# Nanobody design against a MerR-type helix-turn-helix protein

The target is a protein with a MerR-type helix-turn-helix domain, from an unclassified Candidatus Omnitrophota bacterium. The sequence used may be just one domain of it.

Target sequence: MDDNLVSIEQLAKMLGVSTATINYYTNLGLFKVTDRRGNARLYQKDIAKKLHEQIRQLRKQGYSLRVIQERLDKGYSI

The binder is a nanobody of 113 residues, with three variable loops, CDR1 to CDR3, on a supporting framework.

Starting sequence: QVQLQESGGGLVQAGGSLRLSCAASGNIISSNLNGWYRQAPGKEREFVAAIFSGGSTLYADSVKGRFTISRDNAKNTVYLQMNSLKPEDTAVYYCASGNFKYWGQGTQVTVSS

Backbone model:
Amino acid sequence: MDDNLVSIEQLAKMLGVSTATINYYTNLGLFKVTDRRGNARLYQKDIAKKLHEQIRQLRKQGYSLRVIQERLDKGYSI
Amino acid sequence: QVQLQESGGGLVQAGGSLRLSCAASGNIISSNLNGWYRQAPGKEREFVAAIFSGGSTLYADSVKGRFTISRDNAKNTVYLQMNSLKPEDTAVYYCASGNFKYWGQGTQVTVSS
């Protein structure tokens, strides 16, 4: 259970992005804060990794983050 | 206090199907991230599938195309339809709900060759 939870810093390192990018995706609802440990936000690494892969693929196809967000809100598989 | 109750596990032949259910005692399915994990003996717990509050789904590559996660918000229940089962799908399957804050006790799925 806890061995799959990572901090924003760990997640940023795993995905090769800045913590600012993780925060931005979280604010858009593309990433979900799974748990908290004190003041630290924790993410499920398997979910975030898979989401990031799908986001990158859609971005390569020319979709904006706004369009990707709308697909998630409408229940499309990504 | 939220309780999760899994059902639908059992023994099935390879190529067969099972449907797992996870009923939550509280109204936590519709507005949260919910999902399924599994753990085979001697292996790490691995992600299987997730469904977001908006209805979007994610799958592990090993089950994509064979498993379908769904939910019934009125029944406060999450489902995992497992088709074309393989012996390597043998594991204890765990329901996770409420943004993975709550976990069930697990249900055994055994796929015989």
């Amino acid at each position: 259970m806890d061995d799959n939870l990572v901090s924003i810093e760990q997640l940023a390192k795993m995905l090769g992005v800045s913590t600012a990018t993780i925060n931005y995706y979280t604010n858009l609802g593309l990433f979900k804060v799974t748990d908290r440990r004190g003041n630290a936000r924790l993410y499920q690494k398997d979910i975030a990794k898979k989401l990031h892969e799908q986001i990158r693929q859609l971005r390569k196809q020319g979709y904006s983050l706004r369009v990707i967000q709308e697909r998630l809100d409408k229940g499309y598989s990504i | 206090q939220v309780q999760l109750q899994e059902s639908g596990g059992g023994l099935v032949q390879a190529g067969g199907s099972l449907r797992l259910s996870c009923a939550a005692s509280g109204n936590i399915i519709s507005s949260n991230l919910n999902g399924w994990y599994r753990q085979a003996p001697g292996k790490e717990r691995e992600f299987v599938a997730a469904i977001f509050s908006g209805g979007s789904t994610l799958y592990a590559d090993s089950v994509k195309g064979r498993f379908t996660i769904s939910r019934d918000n009125a029944k406060n229940t999450v489902y995992l339809q497992m088709n074309s089962l393989k012996p390597e799908d043998t594991a204890v399957y765990y329901c996770a709900s409420g943004n993975f804050k709550y976990w069930g006790q697990g249900t055994q799925v055994t796929v015989s060759s």

Numbering runs sequentially along each chain, not by an antibody scheme. All structures and effects on binding are computed rather than measured, so they may be mistaken.

The target's site includes a helix bearing Asp46, Ile47, Lys50 and Leu51, the strand residue Gln44, and a stretch from Leu72 to Tyr76. The starting binder meets it with CDR2, CDR3 and part of the framework. Each candidate makes replacements in the reference, the best binder so far, and is compared with it.

## 1. Binder position 58

Problem: What does Leu58Pro do in CDR2?

Solution: It is expected to hurt. Leu58 rests against the target's Ile47, Lys50 and Leu51, whereas the proline candidate cannot be placed reliably. Proline has less reach and no backbone NH, so it may both weaken the packing and distort the chain. The reference stays.

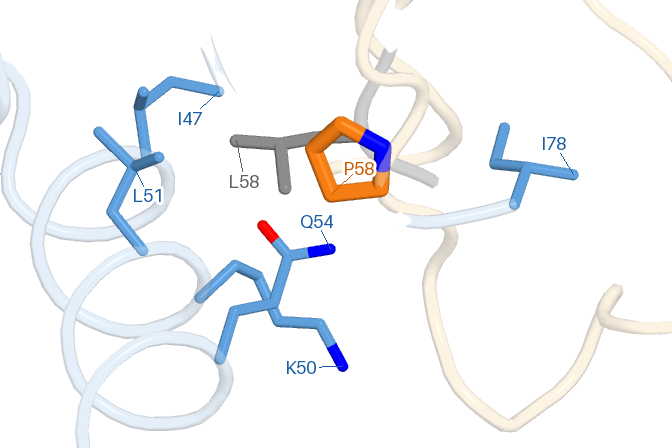
Leu58Pro near target Ile47, Lys50 and Leu51, with the old side chain gray, the new one orange and target residues blue. Dashes in these pictures mark polar contacts in a single prediction; the description keeps to bonds found in a majority of the models.

## 2. Binder positions 53 and 99

Problem: How does Ser53Met/Asn99Ala, in CDR2 and CDR3, compare?

Solution: The pair is inferior by the score and is dropped. Ser53 only grazes target Lys32, and Asn99 target Val33 and Thr34. With both polar side chains made nonpolar, no dependable pose emerges, and either replacement could be responsible.

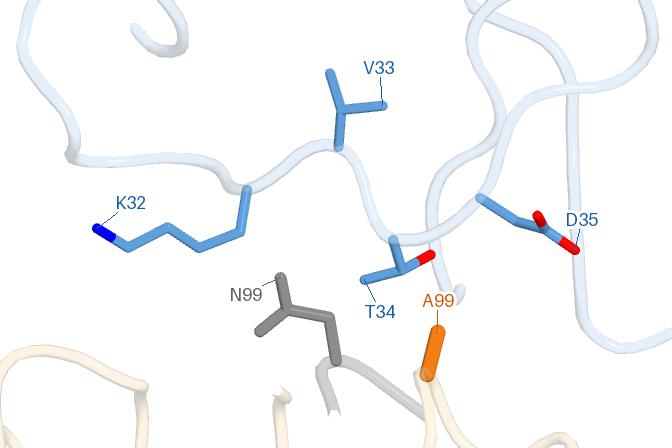
Asn99Ala beside target Lys32, Val33, Thr34 and Asp35.

## 3. Binder positions 54, 99 and 100

Problem: What follows from Gly54Glu/Asn99His/Phe100Val, across CDR2 and CDR3?

Solution: This combination is expected to hurt, so the reference stands. Phe100 packs against target Gln44 and Ile47, while Gly54 skims target Leu72 to Gly75 and Asn99 skims Val33 and Thr34. The new pose is uncertain. Losing the aromatic ring or putting an acid near target Asp73 could each be costly.

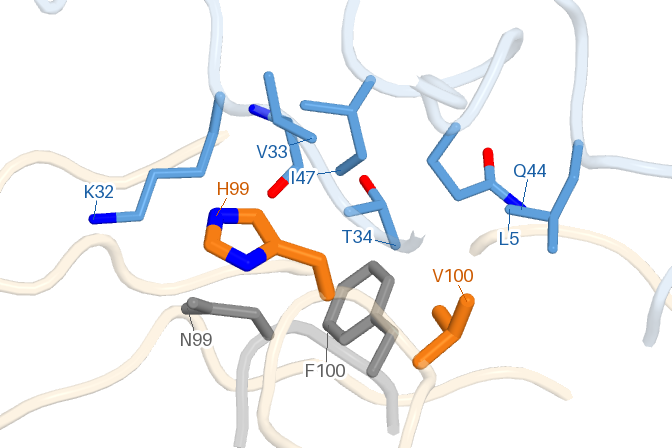
Asn99His/Phe100Val laid onto the reference's pose, near target Lys32, Thr34, Gln44 and Ile47.

## 4. Binder position 31

Problem: What is the effect of Ser31Thr in CDR1?

Solution: The candidate is about level by the score and is not adopted. Neither residue touches the target consistently, which probably leaves the extra methyl group little to do. Binder Trp103 loses its contact with target Met1 at no evident cost.

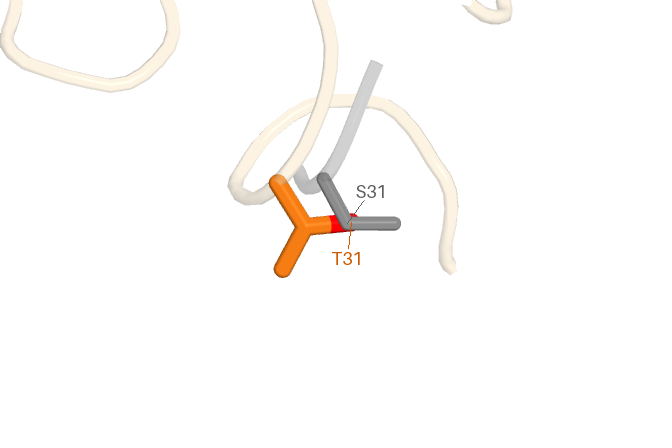
Ser31Thr, with no target residue close enough to draw.

## 5. Binder position 33

Problem: How does Leu33Asp fare in CDR1?

Solution: It is expected to hurt and is set aside. Leu33 has no steady target contact here, yet aspartate leaves the complex poorly defined. The contacts do not explain this; the leucine may support the binder's own loops.

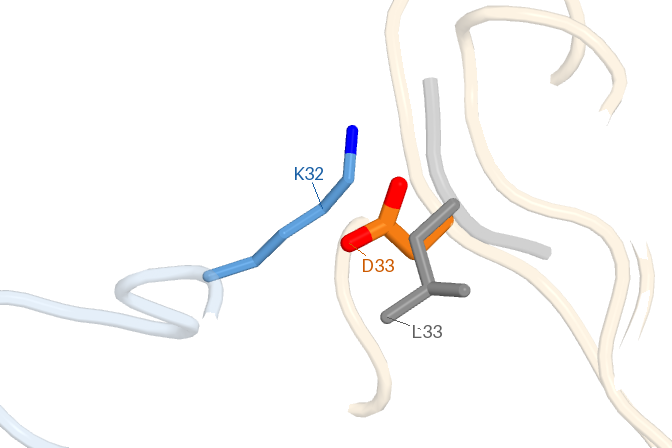
Leu33Asp near target Lys32.

## 6. Binder position 31

Problem: What does Ser31Asn do at this CDR1 position?

Solution: It is expected to make little difference, and the reference stays. Like serine, asparagine makes no lasting target contact, although binder Phe47 no longer packs on target Asp46. Position 31 appears indifferent among these small polar residues.

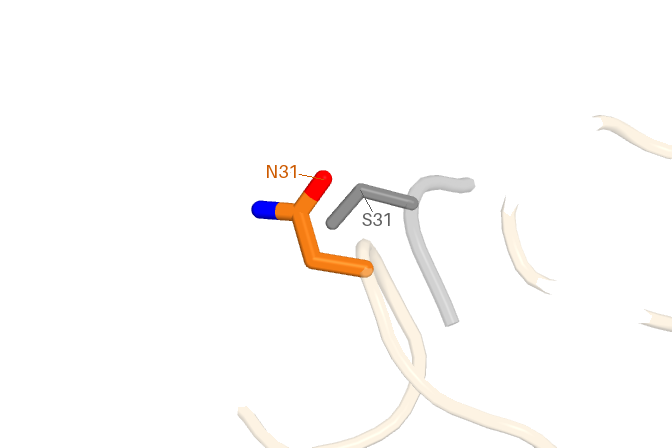
Ser31Asn, with no target residue within drawing range.

## 7. Binder positions 55, 58 and 59

Problem: How does Gly55Ser/Leu58Ile/Tyr59His, all in CDR2, compare?

Solution: By the score it is inferior, and it is discarded. Gly55 brushes target Gly75, Tyr59 brushes target Lys50, and Leu58 lies on target Ile47, Lys50 and Leu51. The candidate has no trustworthy placement. Leu58Ile alters the most engaged residue, but this candidate cannot single it out.

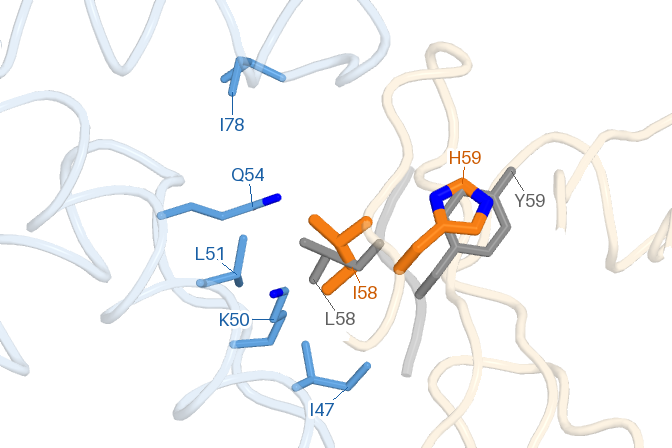
Leu58Ile/Tyr59His near target Ile47, Lys50, Leu51 and Gln54.

## 8. Binder position 33

Problem: What happens with Leu33Glu in CDR1?

Solution: This is expected to hurt, leaving the reference unchanged. A leucine with no steady target contact gives way to a longer acid than aspartate, and the pose is again unreliable. Negative charge seems unwelcome here, even with target Lys32 nearby.

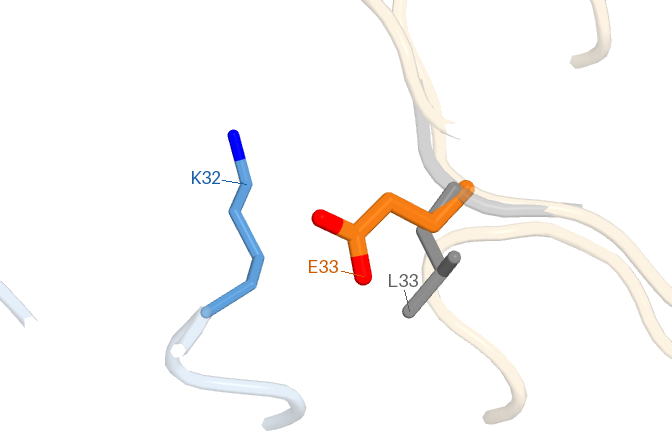
Leu33Glu near target Lys32.

## 9. Binder position 55

Problem: What does Gly55Asn do in CDR2?

Solution: It is superior by the score and becomes the reference. Asparagine, like glycine, only brushes target Gly75. Elsewhere, binder Phe52 gains packing on target Leu72 and Ile78, and binder Ser56 gains a hydrogen bond to the backbone of target Arg71. Binder Tyr37 loses its bond to target Gln44, and binder Phe47 its contact with target Asp46. The benefit probably comes indirectly, from a reseated loop.

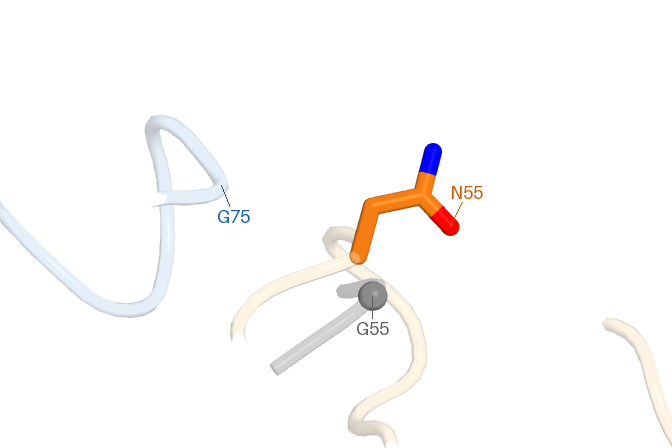
Gly55Asn beside target Gly75.

## 10. Binder positions 54 and 56

Problem: What is the result of Gly54Tyr/Ser56Thr in CDR2?

Solution: The pair is expected to hurt greatly and is not kept. Gly54 skims target Leu72 to Gly75. Ser56 hydrogen-bonds to the backbone of target Arg71, Leu72 and Tyr76 and packs on Leu72 and Gly75. No convincing pose survives, perhaps because one or both larger side chains crowd this close approach.

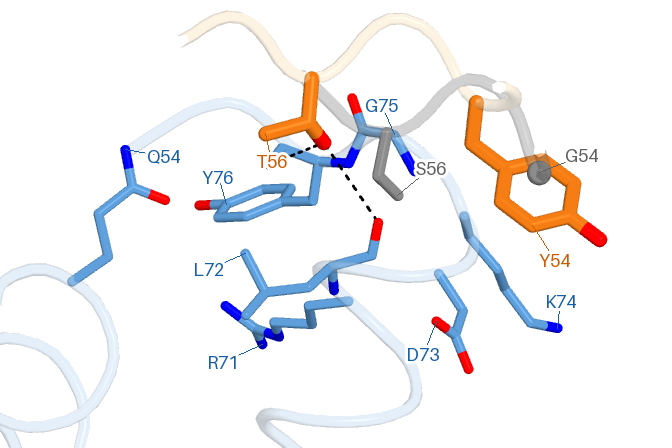
Gly54Tyr/Ser56Thr beside target Arg71 to Tyr76.

## 11. Binder position 98

Problem: How does Gly98Ala fare in CDR3?

Solution: It is far inferior by the score, so glycine stays. Gly98 has only a glancing contact with target Thr34, yet one added methyl group leaves the placement uncertain. The loop may need a backbone shape or tight fit that only glycine allows.

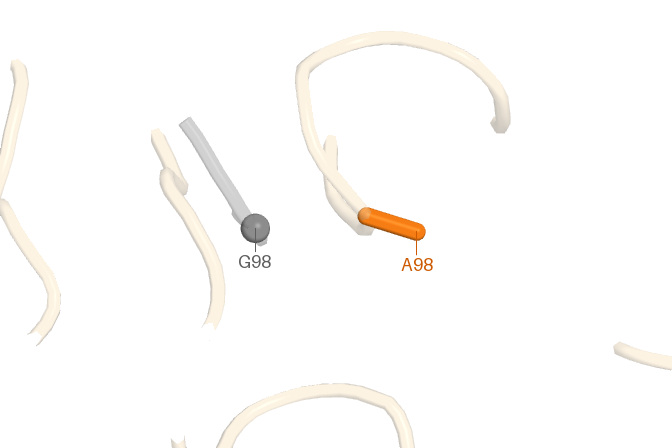
Gly98Ala, with no target residue near enough to show.

## 12. Binder positions 33 and 59

Problem: What does Leu33Glu/Tyr59Thr, in CDR1 and CDR2, do?

Solution: It is expected to hurt severely, and the reference holds. Leu33 now packs on target Lys32, while Tyr59 lightly meets target Lys50. The candidate cannot be positioned with confidence. Glutamate was unfavorable alone on the earlier reference, but the threonine's share is unknown.

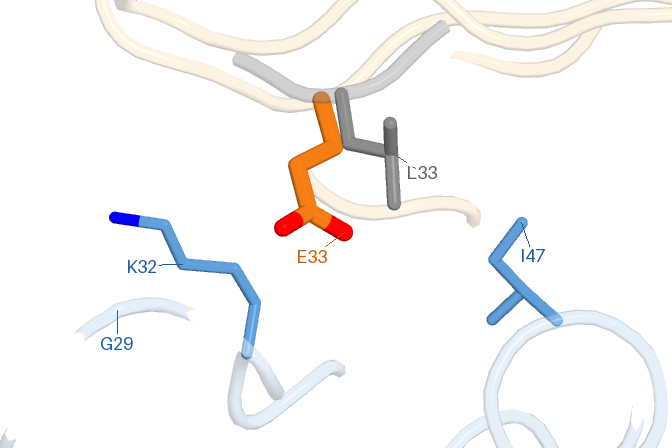
Leu33Glu near target Gly29, Lys32 and Ile47.

## 13. Binder positions 59 and 100

Problem: How does Tyr59Gln/Phe100Leu, in CDR2 and CDR3, compare?

Solution: By the score this pair is far inferior, and it is dropped. Tyr59 grazes target Lys50 and Phe100 covers target Gln44 and Ile47; without the two rings, the pose is unresolved. Leucine may cover that patch less well than a flat ring, though Phe100 is never replaced alone.

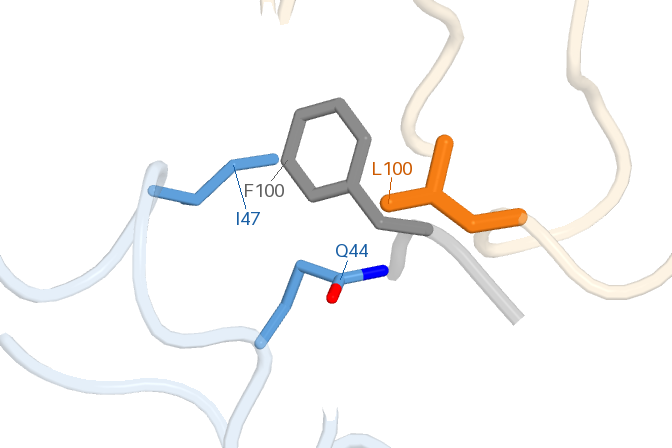
Phe100Leu beside target Gln44 and Ile47.

## 14. Binder position 56

Problem: What is the effect of Ser56Gly in CDR2?

Solution: It is expected to help greatly and is carried forward. Serine's bonds to the backbone of target Arg71, Leu72 and Tyr76 give way to backbone-to-backbone hydrogen bonding between Gly56 and target Leu72. Binder Thr57 gains the same kind of bond with target Tyr76, while binder Phe52 loses contact with target Lys32 and Ile78. Removing the side chain apparently lets the two main chains pair directly.

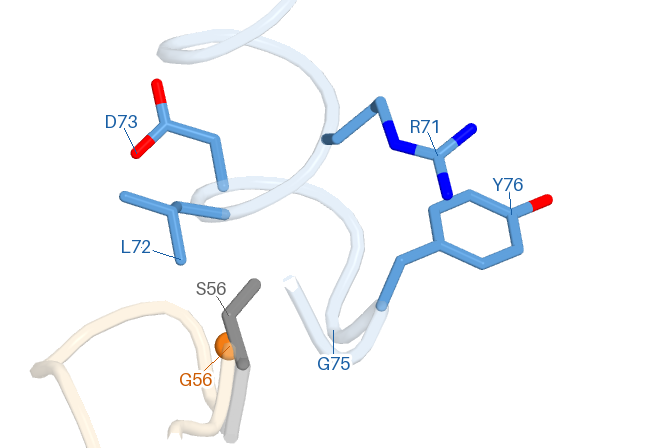
Ser56Gly beside target Arg71, Leu72, Gly75 and Tyr76.

## 15. Binder positions 52 and 101

Problem: What follows from Phe52Trp/Lys101Arg, in CDR2 and CDR3?

Solution: The pair is superior by the score and becomes the reference. Trp52 keeps phenylalanine's packing on target Leu51 and Leu72 and adds hydrogen bonding to the backbone of target Gly29 and Leu30, plausibly through its ring NH. Arg101 keeps lysine's packing and salt bridge with target Asp35 and also rests on target Thr34. Either or both may supply the gain.

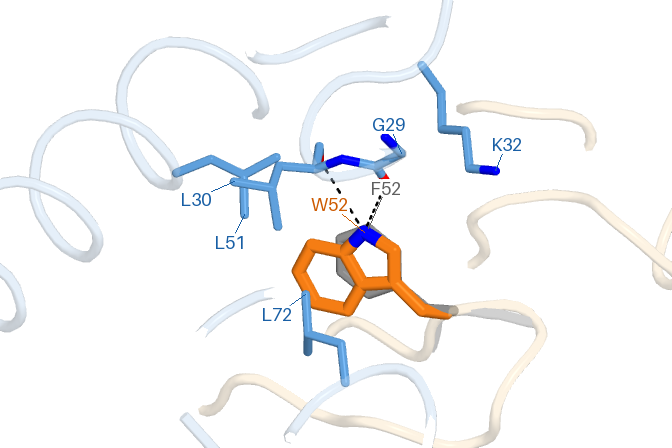
Phe52Trp among target Gly29, Leu30, Leu51 and Leu72.

## 16. Binder positions 53, 54 and 55

Problem: How does Ser53Gly/Gly54Thr/Asn55Gly fare in CDR2?

Solution: The trio is expected to help, and all three are kept. Position 53 has no steady target contact before or after. Gly54's backbone bond with target Gly75 is exchanged for Thr54's hydrogen bond to the backbone of target Leu72 and packing on Asp73. Asn55 brushes target Leu72 and Gly75, while the restored glycine brushes only Gly75. Flanking glycines may help seat the threonine, but the contributions cannot be separated.

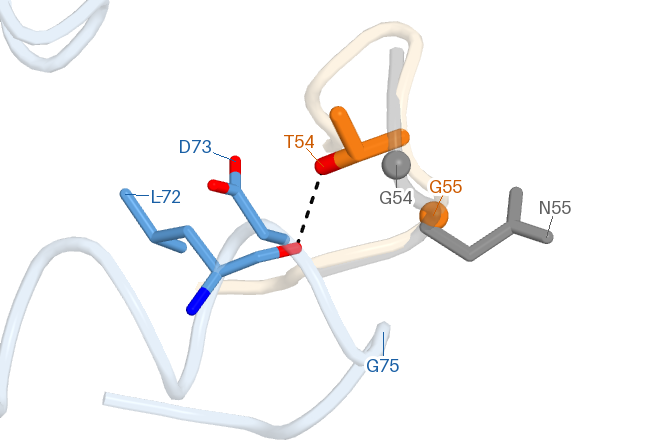
Gly54Thr/Asn55Gly beside target Leu72, Asp73 and Gly75.

## 17. Binder position 58

Problem: What does Leu58Ile do on its own in CDR2?

Solution: It is far inferior by the score, so leucine stays. Leu58 now packs on target Gln54 and Ile78, and isoleucine adds target Lys50 and Leu51. Binder Ser31, Tyr37 and Thr57 gain hydrogen bonds to target Lys32, Gln44 and Ser77, respectively. Binder Tyr37 and Trp52 lose theirs to the backbone of target Asp46 and Leu30. The added contacts do not account for the outcome; branching next to the backbone may shift the binder into a poorer fit.

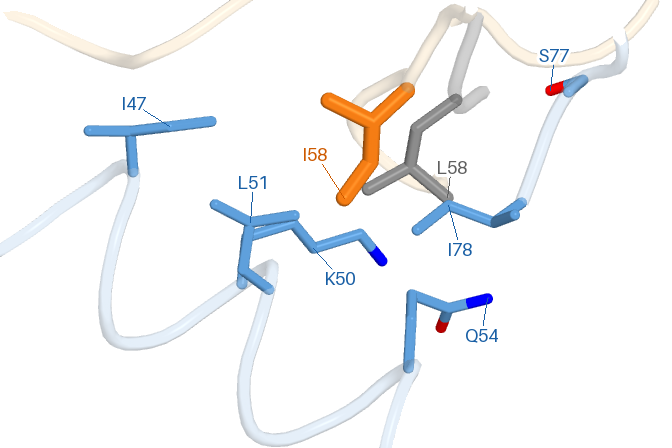
Leu58Ile near target Lys50, Leu51, Gln54 and Ile78.

## The resulting design

Candidate 16 is the best overall, far superior to the start by the score and with a confidently predicted interface. It carries Phe52Trp/Ser53Gly/Gly54Thr/Ser56Gly/Lys101Arg, with position 55 back at glycine.

Final sequence: QVQLQESGGGLVQAGGSLRLSCAASGNIISSNLNGWYRQAPGKEREFVAAIWGTGGTLYADSVKGRFTISRDNAKNTVYLQMNSLKPEDTAVYYCASGNFRYWGQGTQVTVSS

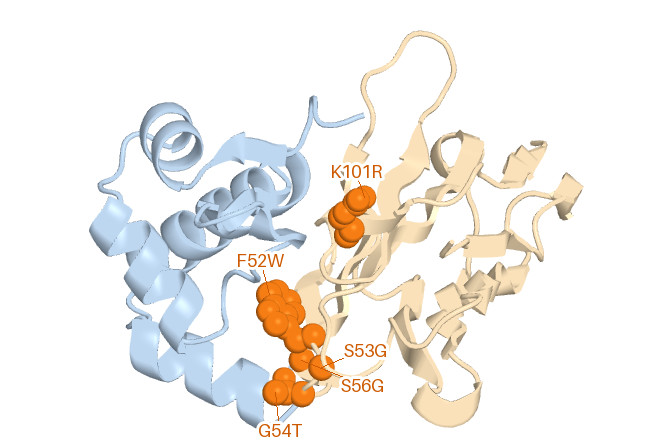
The final complex, with the target pale blue, the binder pale orange and side chains that differ from the start as orange spheres.

## What this target wants from a binder

The predictions favor a compact CDR2 lying close to the target's backbone. Glycine at binder position 56 gives the clearest single gain, and in the final design Thr57 pairs with the main chain of target Tyr76 and Ile78. Binder Thr54, between glycines, bonds to target Leu72. Binder Trp52 offers both a broad ring for target Leu51 and Leu72 and a hydrogen-bond donor for Gly29 and Leu30. At binder position 58, leucine suits target Gln54 and Ile78.

In CDR3, the favored pattern is Gly98, a polar Asn99 along target Lys32 to Thr34, an aromatic Phe100 over target Gln44 and Ile47, and a positive Arg101 facing target Asp35. Binder Leu33 packs on target Lys32. From the framework, Tyr37 bonds to the backbone of target Asp46 and Ile47, Arg45 forms a salt bridge with target Asp46, and Phe47 packs on target Ile47 and Lys50.

The predictions disfavor acids at binder position 33, proline or isoleucine at 58, and even alanine at 98. Replacing Tyr59 or Phe100, or putting glutamate or tyrosine at 54, also looks risky, though that evidence comes only from combined replacements.